This notebook follows a nanobody (VHH) against a bacterial Peptidase A2 domain-containing protein; peptidases of this family are aspartic proteases. Every structure and outcome below is computed, not measured, so real binding may differ from what the models predict.

Target sequence: MKICVHDGLPFTKVLLKHRGRSVEVDRILIDSGSAGTVFDVDELAKIDLLPELNDVIRTVFGIGGTEFVVEKNIDQISLMSLELKNFPIEIGSVDYGFEMKGILGFNFLVRTKAVIDLGQLRIYSGKAGD
Starting binder: QVQLQESGGGLVQAGGSLRLSCAASGRTYSIFSMGWFRQAPGKEREFVATVNLYMDSTVYADFVKGRFTLSRDNAKNMVYLQMNSLKPEDTAVYYCGASRRLRPSRPESLYAYWGQGTQVTVSS

Predicted starting complex, target first:
Amino acid sequence: MKICVHDGLPFTKVLLKHRGRSVEVDRILIDSGSAGTVFDVDELAKIDLLPELNDVIRTVFGIGGTEFVVEKNIDQISLMSLELKNFPIEIGSVDYGFEMKGILGFNFLVRTKAVIDLGQLRIYSGKAGD
Amino acid sequence: QVQLQESGGGLVQAGGSLRLSCAASGRTYSIFSMGWFRQAPGKEREFVATVNLYMDSTVYADFVKGRFTLSRDNAKNMVYLQMNSLKPEDTAVYYCGASRRLRPSRPESLYAYWGQGTQVTVSS
């Protein structure tokens, strides 16, 4: 998968599936420094994955201080061959002063054994030789 | 988008009470907190109170001093501001605001949606 550079930062596109609905979300920041994977609530509304009363609330720490997110499990998240099922995602605000719709965090990257090749601006599976 | 509609403003004598209401409609799934701000003539808009819609977390400005109580009805997408022991200095236009942040926030710049405002006038 090609990494697209916007505002000096690495972005990609992911496919989300939940309860038989799917959406492809662009402007997803690749961030190995984020413990969780976050999506803007407006994108998740397209697949009816919405915050509910009594959902788990998680505290996340960022440059702007402490923020809160709603945690939910999504049926499937994929970036080409990098795929996970029944995966925990966070729903919240992703406003960092530039346009983005989510963060692909360390939890996804490590579980998929992702390789981020900054020299070629590509992301792919590290287990391809297996 | 989200639309906000305030109601319940009016004229009241000092020491009296008013109850403001704010109804949210549209894409209400996109907001996580709602609150009240006020603006007196010639002044900047100032924070009054805000509540998280998913947690039991409410924040009040210091000048409230227990006189105002913010409550919510999530089933109706409503918040209410019960204002007791009103003073002439409470005279202002009261605005409902909604934020895309779960953390109850004081700065008005963190609120994405606003109502048209409702006038509260407290006479001596």

Binder numbering simply runs along the chain shown, not by an antibody scheme.

In the starting model, all three CDRs meet the target. In CDR1, Y29 rests on target A45 and L50, and F32 on V41 and P51. In CDR2, Y54 covers P51, E52 and L53, while M55 sits against I57. Framework residue N74 also touches L53. CDR3 brings charge and grease together: R100 forms salt bridges with D40 and D42, R101 with E67, L102 lies against I57, F68 and V69, and R103 contacts F68 and hydrogen-bonds to the backbone of T66. This is the first parent sequence.

## Mutant 1: S30->K / R100->P / R101->N

S30, in CDR1, only grazes target V41 and D42. In CDR3, R100 holds salt bridges with D40 and D42, and R101 holds one with E67.

Verdict for this mutant: a predicted impaired binder. The parent sequence stays.

The model settles on no reliable pose, so there are no new contacts to read. A likely contributor is charge: P100 and N101 cannot make the salt bridges of the two arginines.

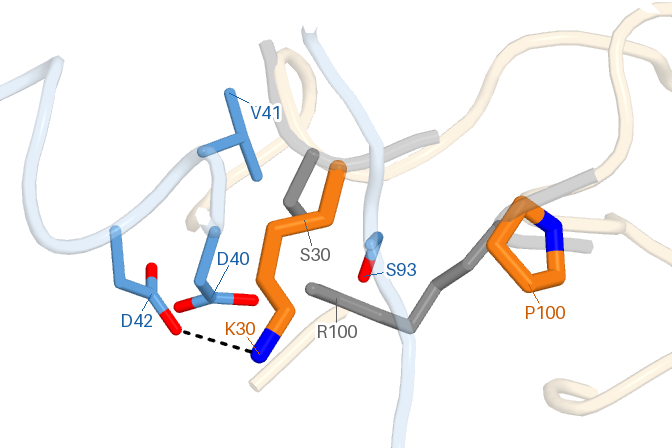
S30->K and R100->P near target residues D40, V41, D42 and S93, with the old side chains gray, the new ones orange and the target's residues blue. Here and below, any dashes link polar atoms that lie close in one sampled model; the text follows the consensus of the predictions, so the two can differ.

## Mutant 2: N52->S / R101->I / L110->A

N52 (CDR2) and L110 (CDR3) have no steady contact with the target. R101 pairs with E67.

The complex with this mutant is likely much tighter than with the parent sequence, and the mutant becomes the new parent.

S52 and A110 still touch nothing steadily, and I101 merely brushes E67. A salt bridge disappears while predicted affinity rises, so the contacts do not explain the gain, nor can it be assigned to one substitution.

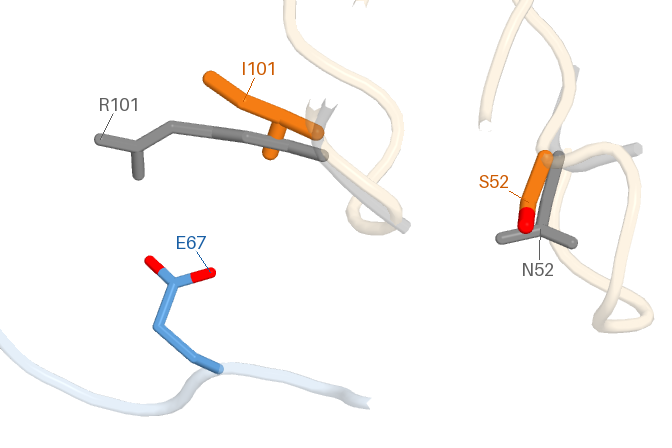
R101->I and N52->S, with target residue E67.

## Mutant 3: S30->A / Y54->F / M55->L

S30 grazes V41 and D42. In CDR2, Y54 covers P51 and E52, and M55 packs against I57 and F68.

Against the parent sequence, this mutant wins on predicted affinity, by a plain margin, and is carried forward.

F54 now reaches P51, E52, L53 and V70; L55 keeps I57 and F68; A30 touches as lightly as before. Elsewhere, Y29 gains V41 and a hydrogen bond to D42, F32 gains I91, and L102 gives up I57. The broader apolar contact of F54 may help, though the three substitutions arrive together.

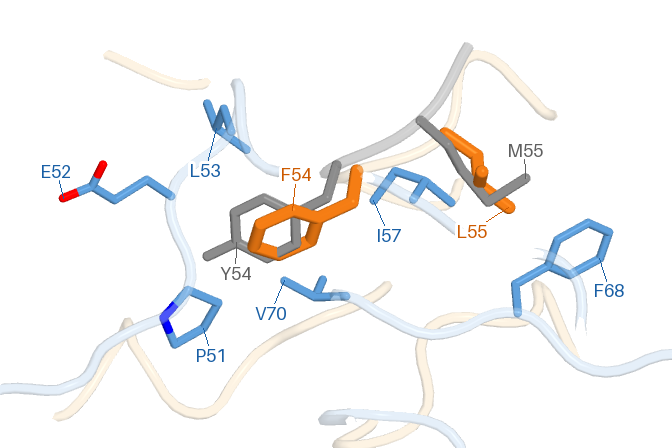
Y54->F and M55->L, with target residues P51, E52, L53, I57, F68 and V70.

## Mutant 4: F32->M / F54->L / R100->T

F32 spans V41, P51, I91 and G92. F54 covers P51, E52, L53 and V70. R100 forms salt bridges with D40, D42 and D95.

For this mutant, predicted affinity falls far below that of the parent sequence, which stays.

M32 keeps only P51, L54 only L53, and T100 rests on S93. I101 also loses V94 and D95, and N74 loses L53, while L102 regains I57 and R103 a hydrogen bond to the T66 backbone. The likely reason is the loss of two aromatic rings and one positive charge together.

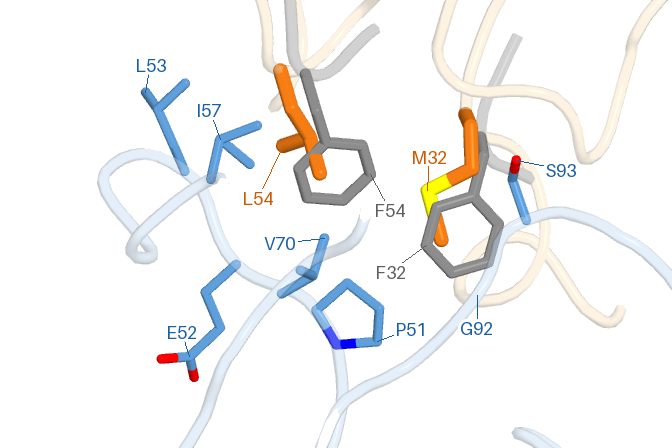
F54->L and F32->M, with target residues P51, E52, L53, I57, V70, G92 and S93.

## Mutant 5: A30->M / L53->F / I101->N

A30 grazes V41 and D42, and the binder's L53, in CDR2, grazes the target's own L53. I101 packs against V94 and D95.

Predicted outcome: a large loss of affinity. The parent sequence stays.

M30 and F53 touch what their predecessors touched, just as lightly. N101 only skims S93. F32 loses V41 and G92, and R100 loses its bridge to D40, though R103 gains a hydrogen bond to the T66 backbone. Polar N101 probably suits the surface by V94 less well than isoleucine, but the other two substitutions may contribute.

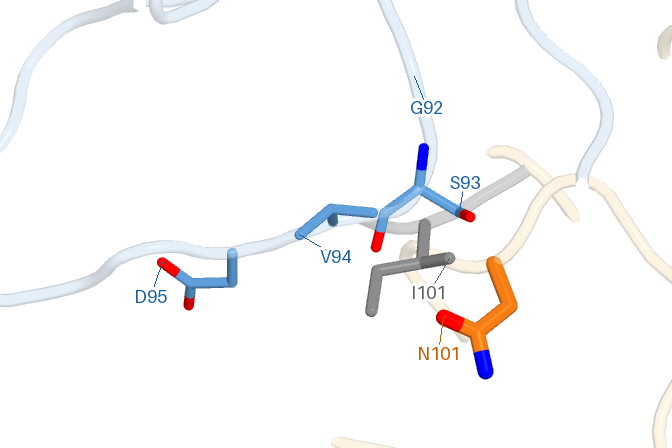
I101->N, with target residues G92, S93, V94 and D95.

## Mutant 6: A30->T / F54->I / L55->V

A30 makes its light contact with V41 and D42. F54 lies over P51, E52, L53 and V70, and L55 against I57 and F68.

With these substitutions, the binder appears, in the model, to bind the target much less tightly. The parent sequence stays.

No dependable pose emerges. All three new residues are uncharged, so charge is not the issue; I54 lacks an aromatic ring and V55 is smaller than leucine, which may leave the CDR2 contact too thin.

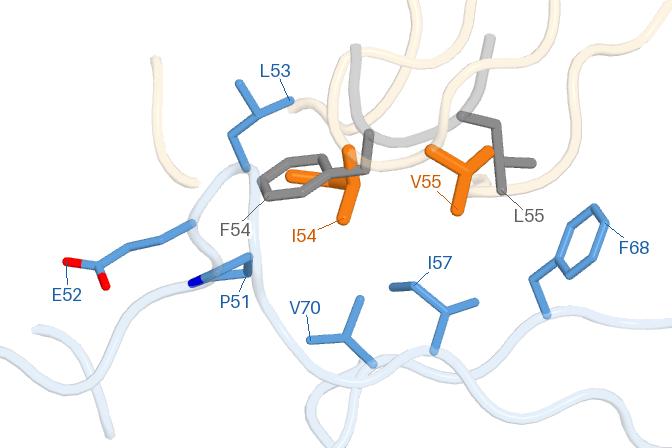
F54->I and L55->V, with target residues P51, E52, L53, I57, F68 and V70.

## Mutant 7: Y29->I / F32->H / I101->L

Y29 packs against V41, D42, A45 and L50 and hydrogen-bonds to D42. F32 spans V41, P51, I91 and G92. I101 sits on V94 and D95.

Verdict: a badly impaired binder, by prediction. The parent sequence stays.

The pose is again unreliable. I29 cannot hydrogen-bond through its side chain as tyrosine can, and H32 is more polar than phenylalanine; either may matter. I101->L is a mild change, but nothing here isolates it.

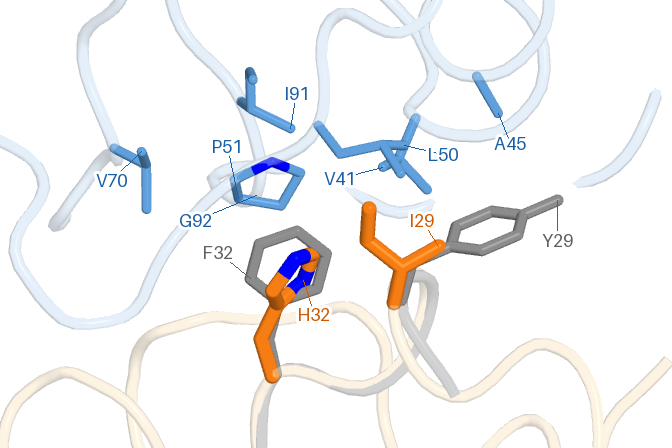
F32->H and Y29->I, laid onto the earlier design's pose, with target residues V41, A45, L50, P51, V70, I91 and G92.

## Mutant 8: A30->L / L102->I / R103->Q

A30 grazes V41 and D42. L102 packs against F68 and V69, with a backbone-to-backbone hydrogen bond to G92. R103 now forms a salt bridge with E67 and also touches F68.

The complex with this mutant is likely far looser than with the parent sequence, which stays.

L30 still grazes V41. I102 keeps F68 and V69 but not the G92 hydrogen bond, and Q103 keeps only F68. F32 loses V41, I91 and G92. Neutral Q103 cannot form the salt bridge with E67, a probable part of the loss.

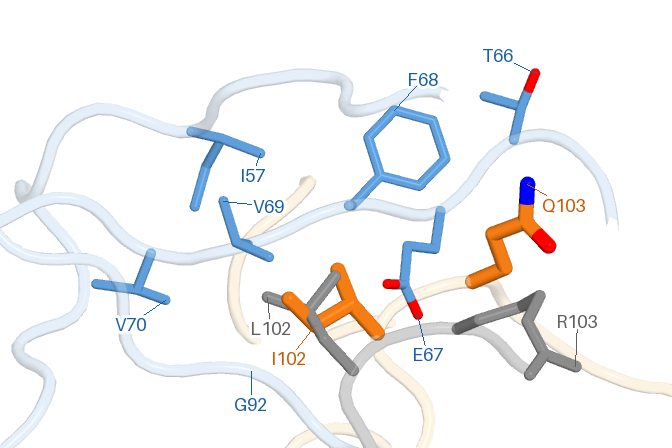
L102->I and R103->Q, with target residues I57, T66, E67, F68, V69, V70 and G92.

## Mutant 9: F54->Y / L55->M / I101->R

All three positions return to their starting residues. F54 covers P51, E52, L53 and V70; L55 meets I57 and F68; I101 meets V94 and D95.

Against the parent sequence, this mutant loses heavily on predicted affinity. The parent sequence stays.

Y54 misses V70, M55 keeps both contacts, and R101 again pairs with E67. L102 gains I57 and R103 a hydrogen bond to T66, but Y29 loses V41 and its hydrogen bond to D42, and F32 loses I91. The restored salt bridge evidently does not make up for the rest; which substitution costs most is unclear.

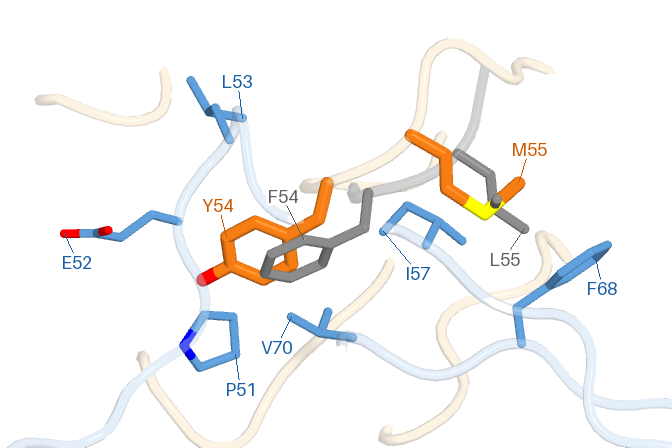
F54->Y and L55->M, with target residues P51, E52, L53, I57, F68 and V70.

## Mutant 10: Y29->D / L55->M / L102->M

Y29 contacts V41, D42, A45 and L50, with a hydrogen bond to D42. L55 packs on I57 and F68. L102 packs on F68 and V69 and bonds to G92 through its backbone.

For this mutant, predicted affinity drops far below the parent sequence, which stays.

D29 retains only L50, and M55 only F68. M102 covers I57, F68 and V69 without the G92 hydrogen bond. F32 loses I91 and G92, F54 loses V70, and R103 gains the T66 backbone. An acidic D29 near target D42 is probably unfavorable, since like charges repel.

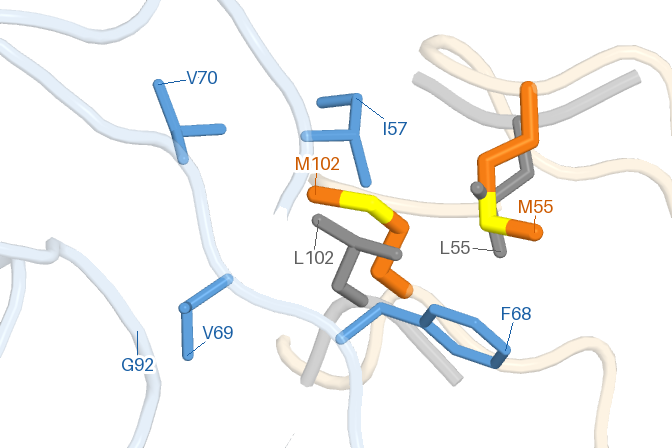
L102->M and L55->M, with target residues I57, F68, V69, V70 and G92.

## Mutant 11: I101->Y / L102->W / R103->N

Three neighbors in CDR3 change. I101 touches V94 and D95; L102 touches F68 and V69 and hydrogen-bonds to G92 by its backbone; R103 bridges to E67 and packs on F68.

Predicted outcome: a large loss of affinity. The parent sequence stays.

The model offers no trustworthy pose. Two residues become much bulkier and N103 carries no charge for E67, so crowding and the lost salt bridge are both plausible causes.

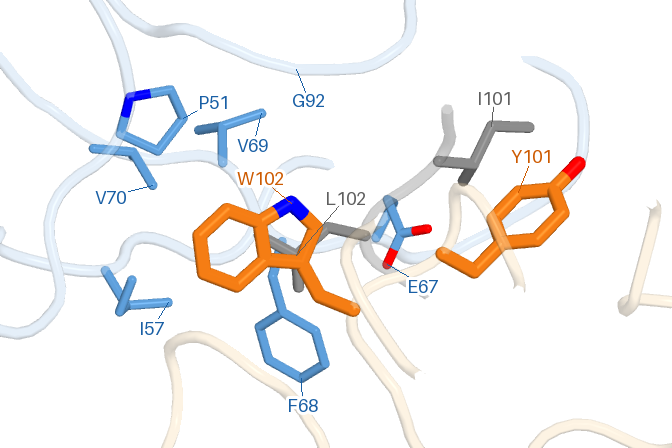
L102->W and I101->Y, with target residues P51, I57, E67, F68, V69, V70 and G92.

## Mutant 12: L53->I / F54->Y / S99->A

The binder's L53 grazes the target's L53. F54 covers P51, E52, L53 and V70. S99, in CDR3, has no steady contact.

With these substitutions, the binder appears, in the model, to bind the target more tightly, by a plain margin. This mutant becomes the parent sequence.

I53 and A99 behave as their predecessors did, and Y54 keeps all four of the contacts F54 had. L102 adds I57 and G92, which may account for some of the gain, though no single substitution can be credited.

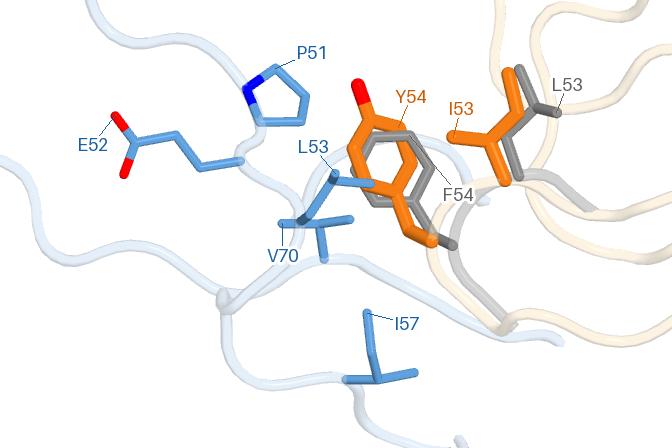
F54->Y and L53->I, with target residues P51, E52, L53, I57 and V70.

## Mutant 13: F32->Q / Y54->M / L102->S

F32 spans V41, P51, I91 and G92. Y54 covers P51, E52, L53 and V70. L102 now reaches I57, F68, V69, V70 and G92, plus its backbone bond to G92.

Verdict: a severely impaired binder, as predicted. The parent sequence stays.

No reliable pose is found. Q32 and S102 put polar groups where large apolar ones sat, and M54 removes a ring; together these probably strip the apolar contact.

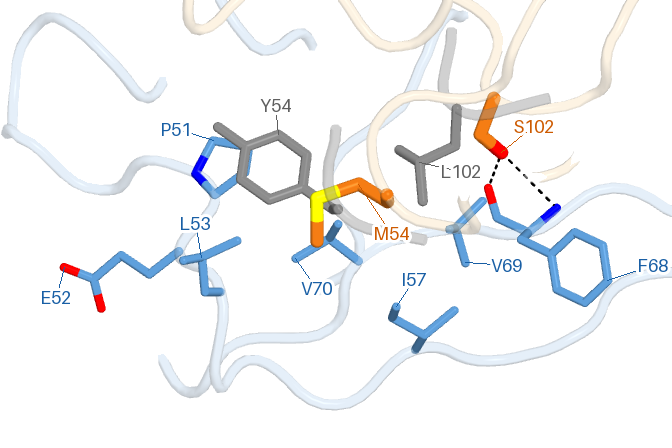
L102->S and Y54->M, with target residues P51, E52, L53, I57, F68, V69 and V70.

## Mutant 14: L55->F / L102->G / R103->Y

L55 now packs on F68 alone. L102 has its wide contact from I57 to G92, and R103 its salt bridge with E67.

The complex with this mutant is likely far looser than with the parent sequence, which stays.

The pose is not dependable. G102 has no side chain to pack and Y103 no positive charge for E67, either of which could hurt; the effect of F55 cannot be separated.

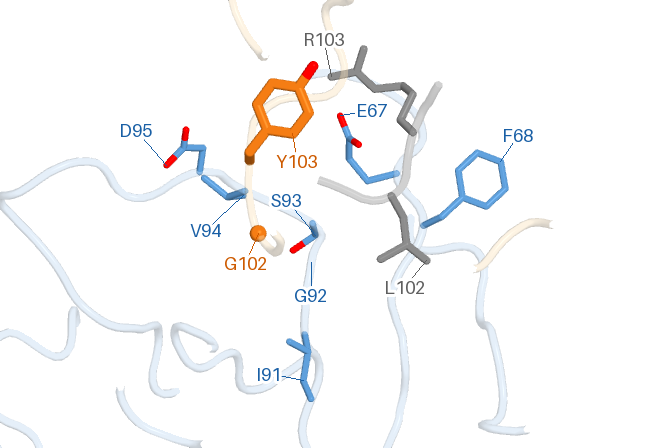
L102->G and R103->Y, laid onto the earlier design's pose, with target residues E67, F68, I91, G92, S93, V94 and D95.

## Mutant 15: Y29->N / A30->S / Y54->F

Y29 packs on V41, D42, A45 and L50 and hydrogen-bonds to D42. A30 grazes V41 and D42. Y54 covers P51, E52, L53 and V70.

Against the parent sequence, this mutant loses on predicted affinity by a large margin. The parent sequence stays.

N29 holds only L50. S30 touches as A30 did, and F54 misses V70. F32 loses I91 and G92, and R100 no longer packs on D95, though R103 gains the T66 backbone. The small, polar N29 likely cannot replace the tyrosine ring.

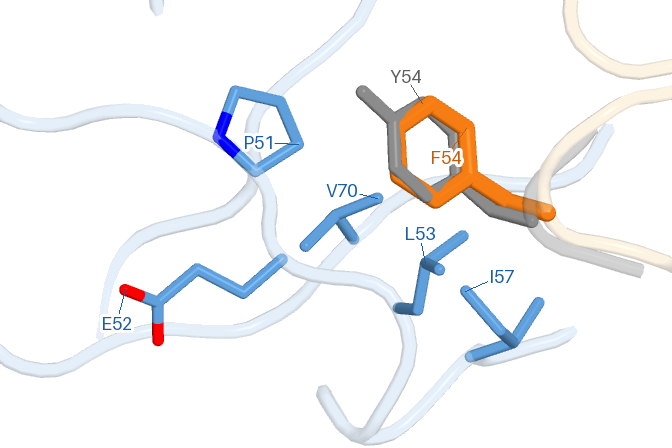
Y54->F, with target residues P51, E52, L53, I57 and V70.

## Mutant 16: F32->I / Y54->N / L102->I

F32 and Y54 hold the same contacts as in the parent above, and L102 spans I57, F68, V69, V70 and G92.

For this mutant, predicted affinity falls steeply relative to the parent sequence, which stays.

No reliable pose results. Both aromatic rings are gone, and N54 is polar as well, which probably weakens the apolar contact.

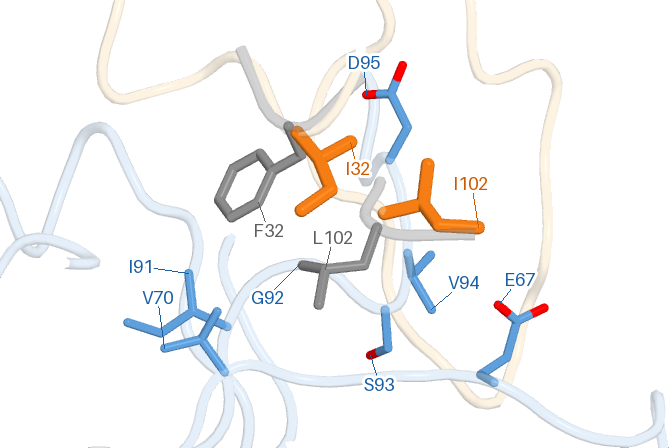
L102->I and F32->I, laid onto the earlier design's pose, with target residues E67, V70, I91, G92, S93, V94 and D95.

## Mutant 17: A30->I / Y54->F / A112->N

A30 grazes V41 and D42, Y54 covers P51, E52, L53 and V70, and A112, late in CDR3, grazes D95.

Predicted outcome: a large loss of affinity. The parent sequence stays.

F54 keeps every contact of Y54. I30 now packs on V41, N112 has no steady contact, and R103 gains F68 and the T66 backbone. F32, however, loses V41, I91 and G92. The bulkier I30 may displace F32 from V41, but A112->N is not ruled out as a cause.

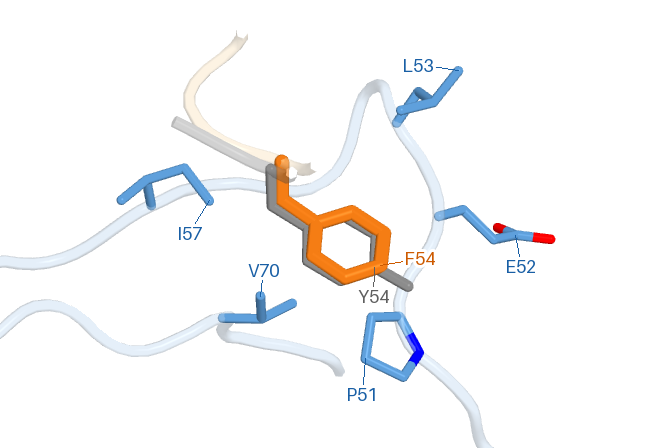
Y54->F, with target residues P51, E52, L53, I57 and V70.

## Mutant 18: Y29->S / R100->K / L102->I

Y29 packs on V41, D42, A45 and L50 and hydrogen-bonds to D42. R100 bridges to D40, D42 and D95. L102 spans I57 to G92 and bonds to G92 by its backbone.

With these substitutions, the binder appears, in the model, to bind the target much less tightly. The parent sequence stays.

S29 keeps only L50. K100 still bridges to D40 and D42 but not D95, and I102 keeps only F68 and V69. F32 loses I91 and G92, and I101 loses V94. New contacts from R27, A30 and Y54 do not compensate. The small S29 probably gives up most of the tyrosine's packing.

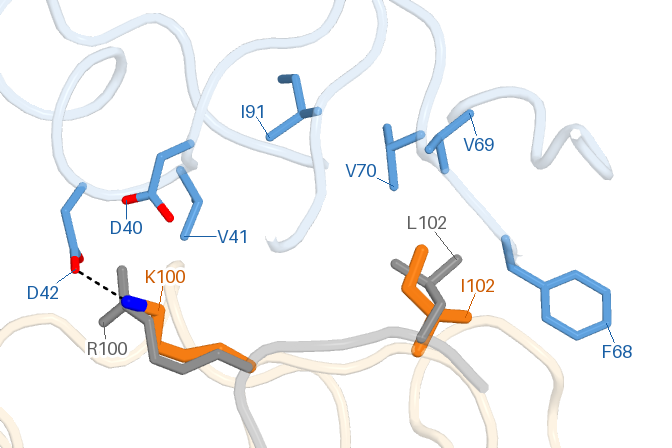
L102->I and R100->K, with target residues D40, V41, D42, F68, V69, V70 and I91.

## Where the sequence ends up

The overall best is mutant 12, predicted to bind far more tightly than the starting design. It differs from the start by S30->A, N52->S, L53->I, M55->L, S99->A, R101->I and L110->A; position 54 is tyrosine again.

Final binder: QVQLQESGGGLVQAGGSLRLSCAASGRTYAIFSMGWFRQAPGKEREFVATVSIYLDSTVYADFVKGRFTLSRDNAKNMVYLQMNSLKPEDTAVYYCGAARILRPSRPESAYAYWGQGTQVTVSS

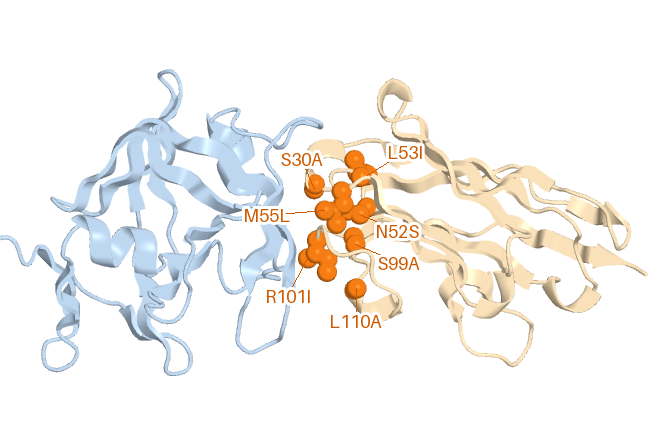
The whole final complex, target pale blue and binder pale orange, with the side chains that differ from the start as orange spheres.

## What this target wants from a binder

The predictions favor an aromatic, largely apolar surface flanked by positive charge. Y29 and F32 carry the CDR1 side, over V41, A45, L50, P51 and I91. Every replacement tried at either sits in a mutant with a large predicted loss, always alongside other substitutions. Position 54 favors an aromatic ring over P51, E52, L53 and V70: tyrosine and phenylalanine both appear in improved mutants, while L, I, M and N appear only in losing ones. Leucine is the favored residue at 55.

In CDR3, the predictions favor arginine at 100, facing acidic D40, D42 and D95; lysine keeps part of that pairing, but in a losing mutant. They favor arginine at 103 for E67, and leucine at 102 against the apolar patch from I57 to V70. Position 101 does best as isoleucine, despite the salt bridge an arginine makes there, for reasons the contacts leave open. Position 30 favors a small alanine, though no substitution there is tested alone.

What to avoid, on these predictions, is acid near D42, loss of charge at 100 or 103, and polar or shrunken side chains where the aromatic residues and L102 pack. Since substitutions always come in threes, these are patterns to test singly, not settled rules.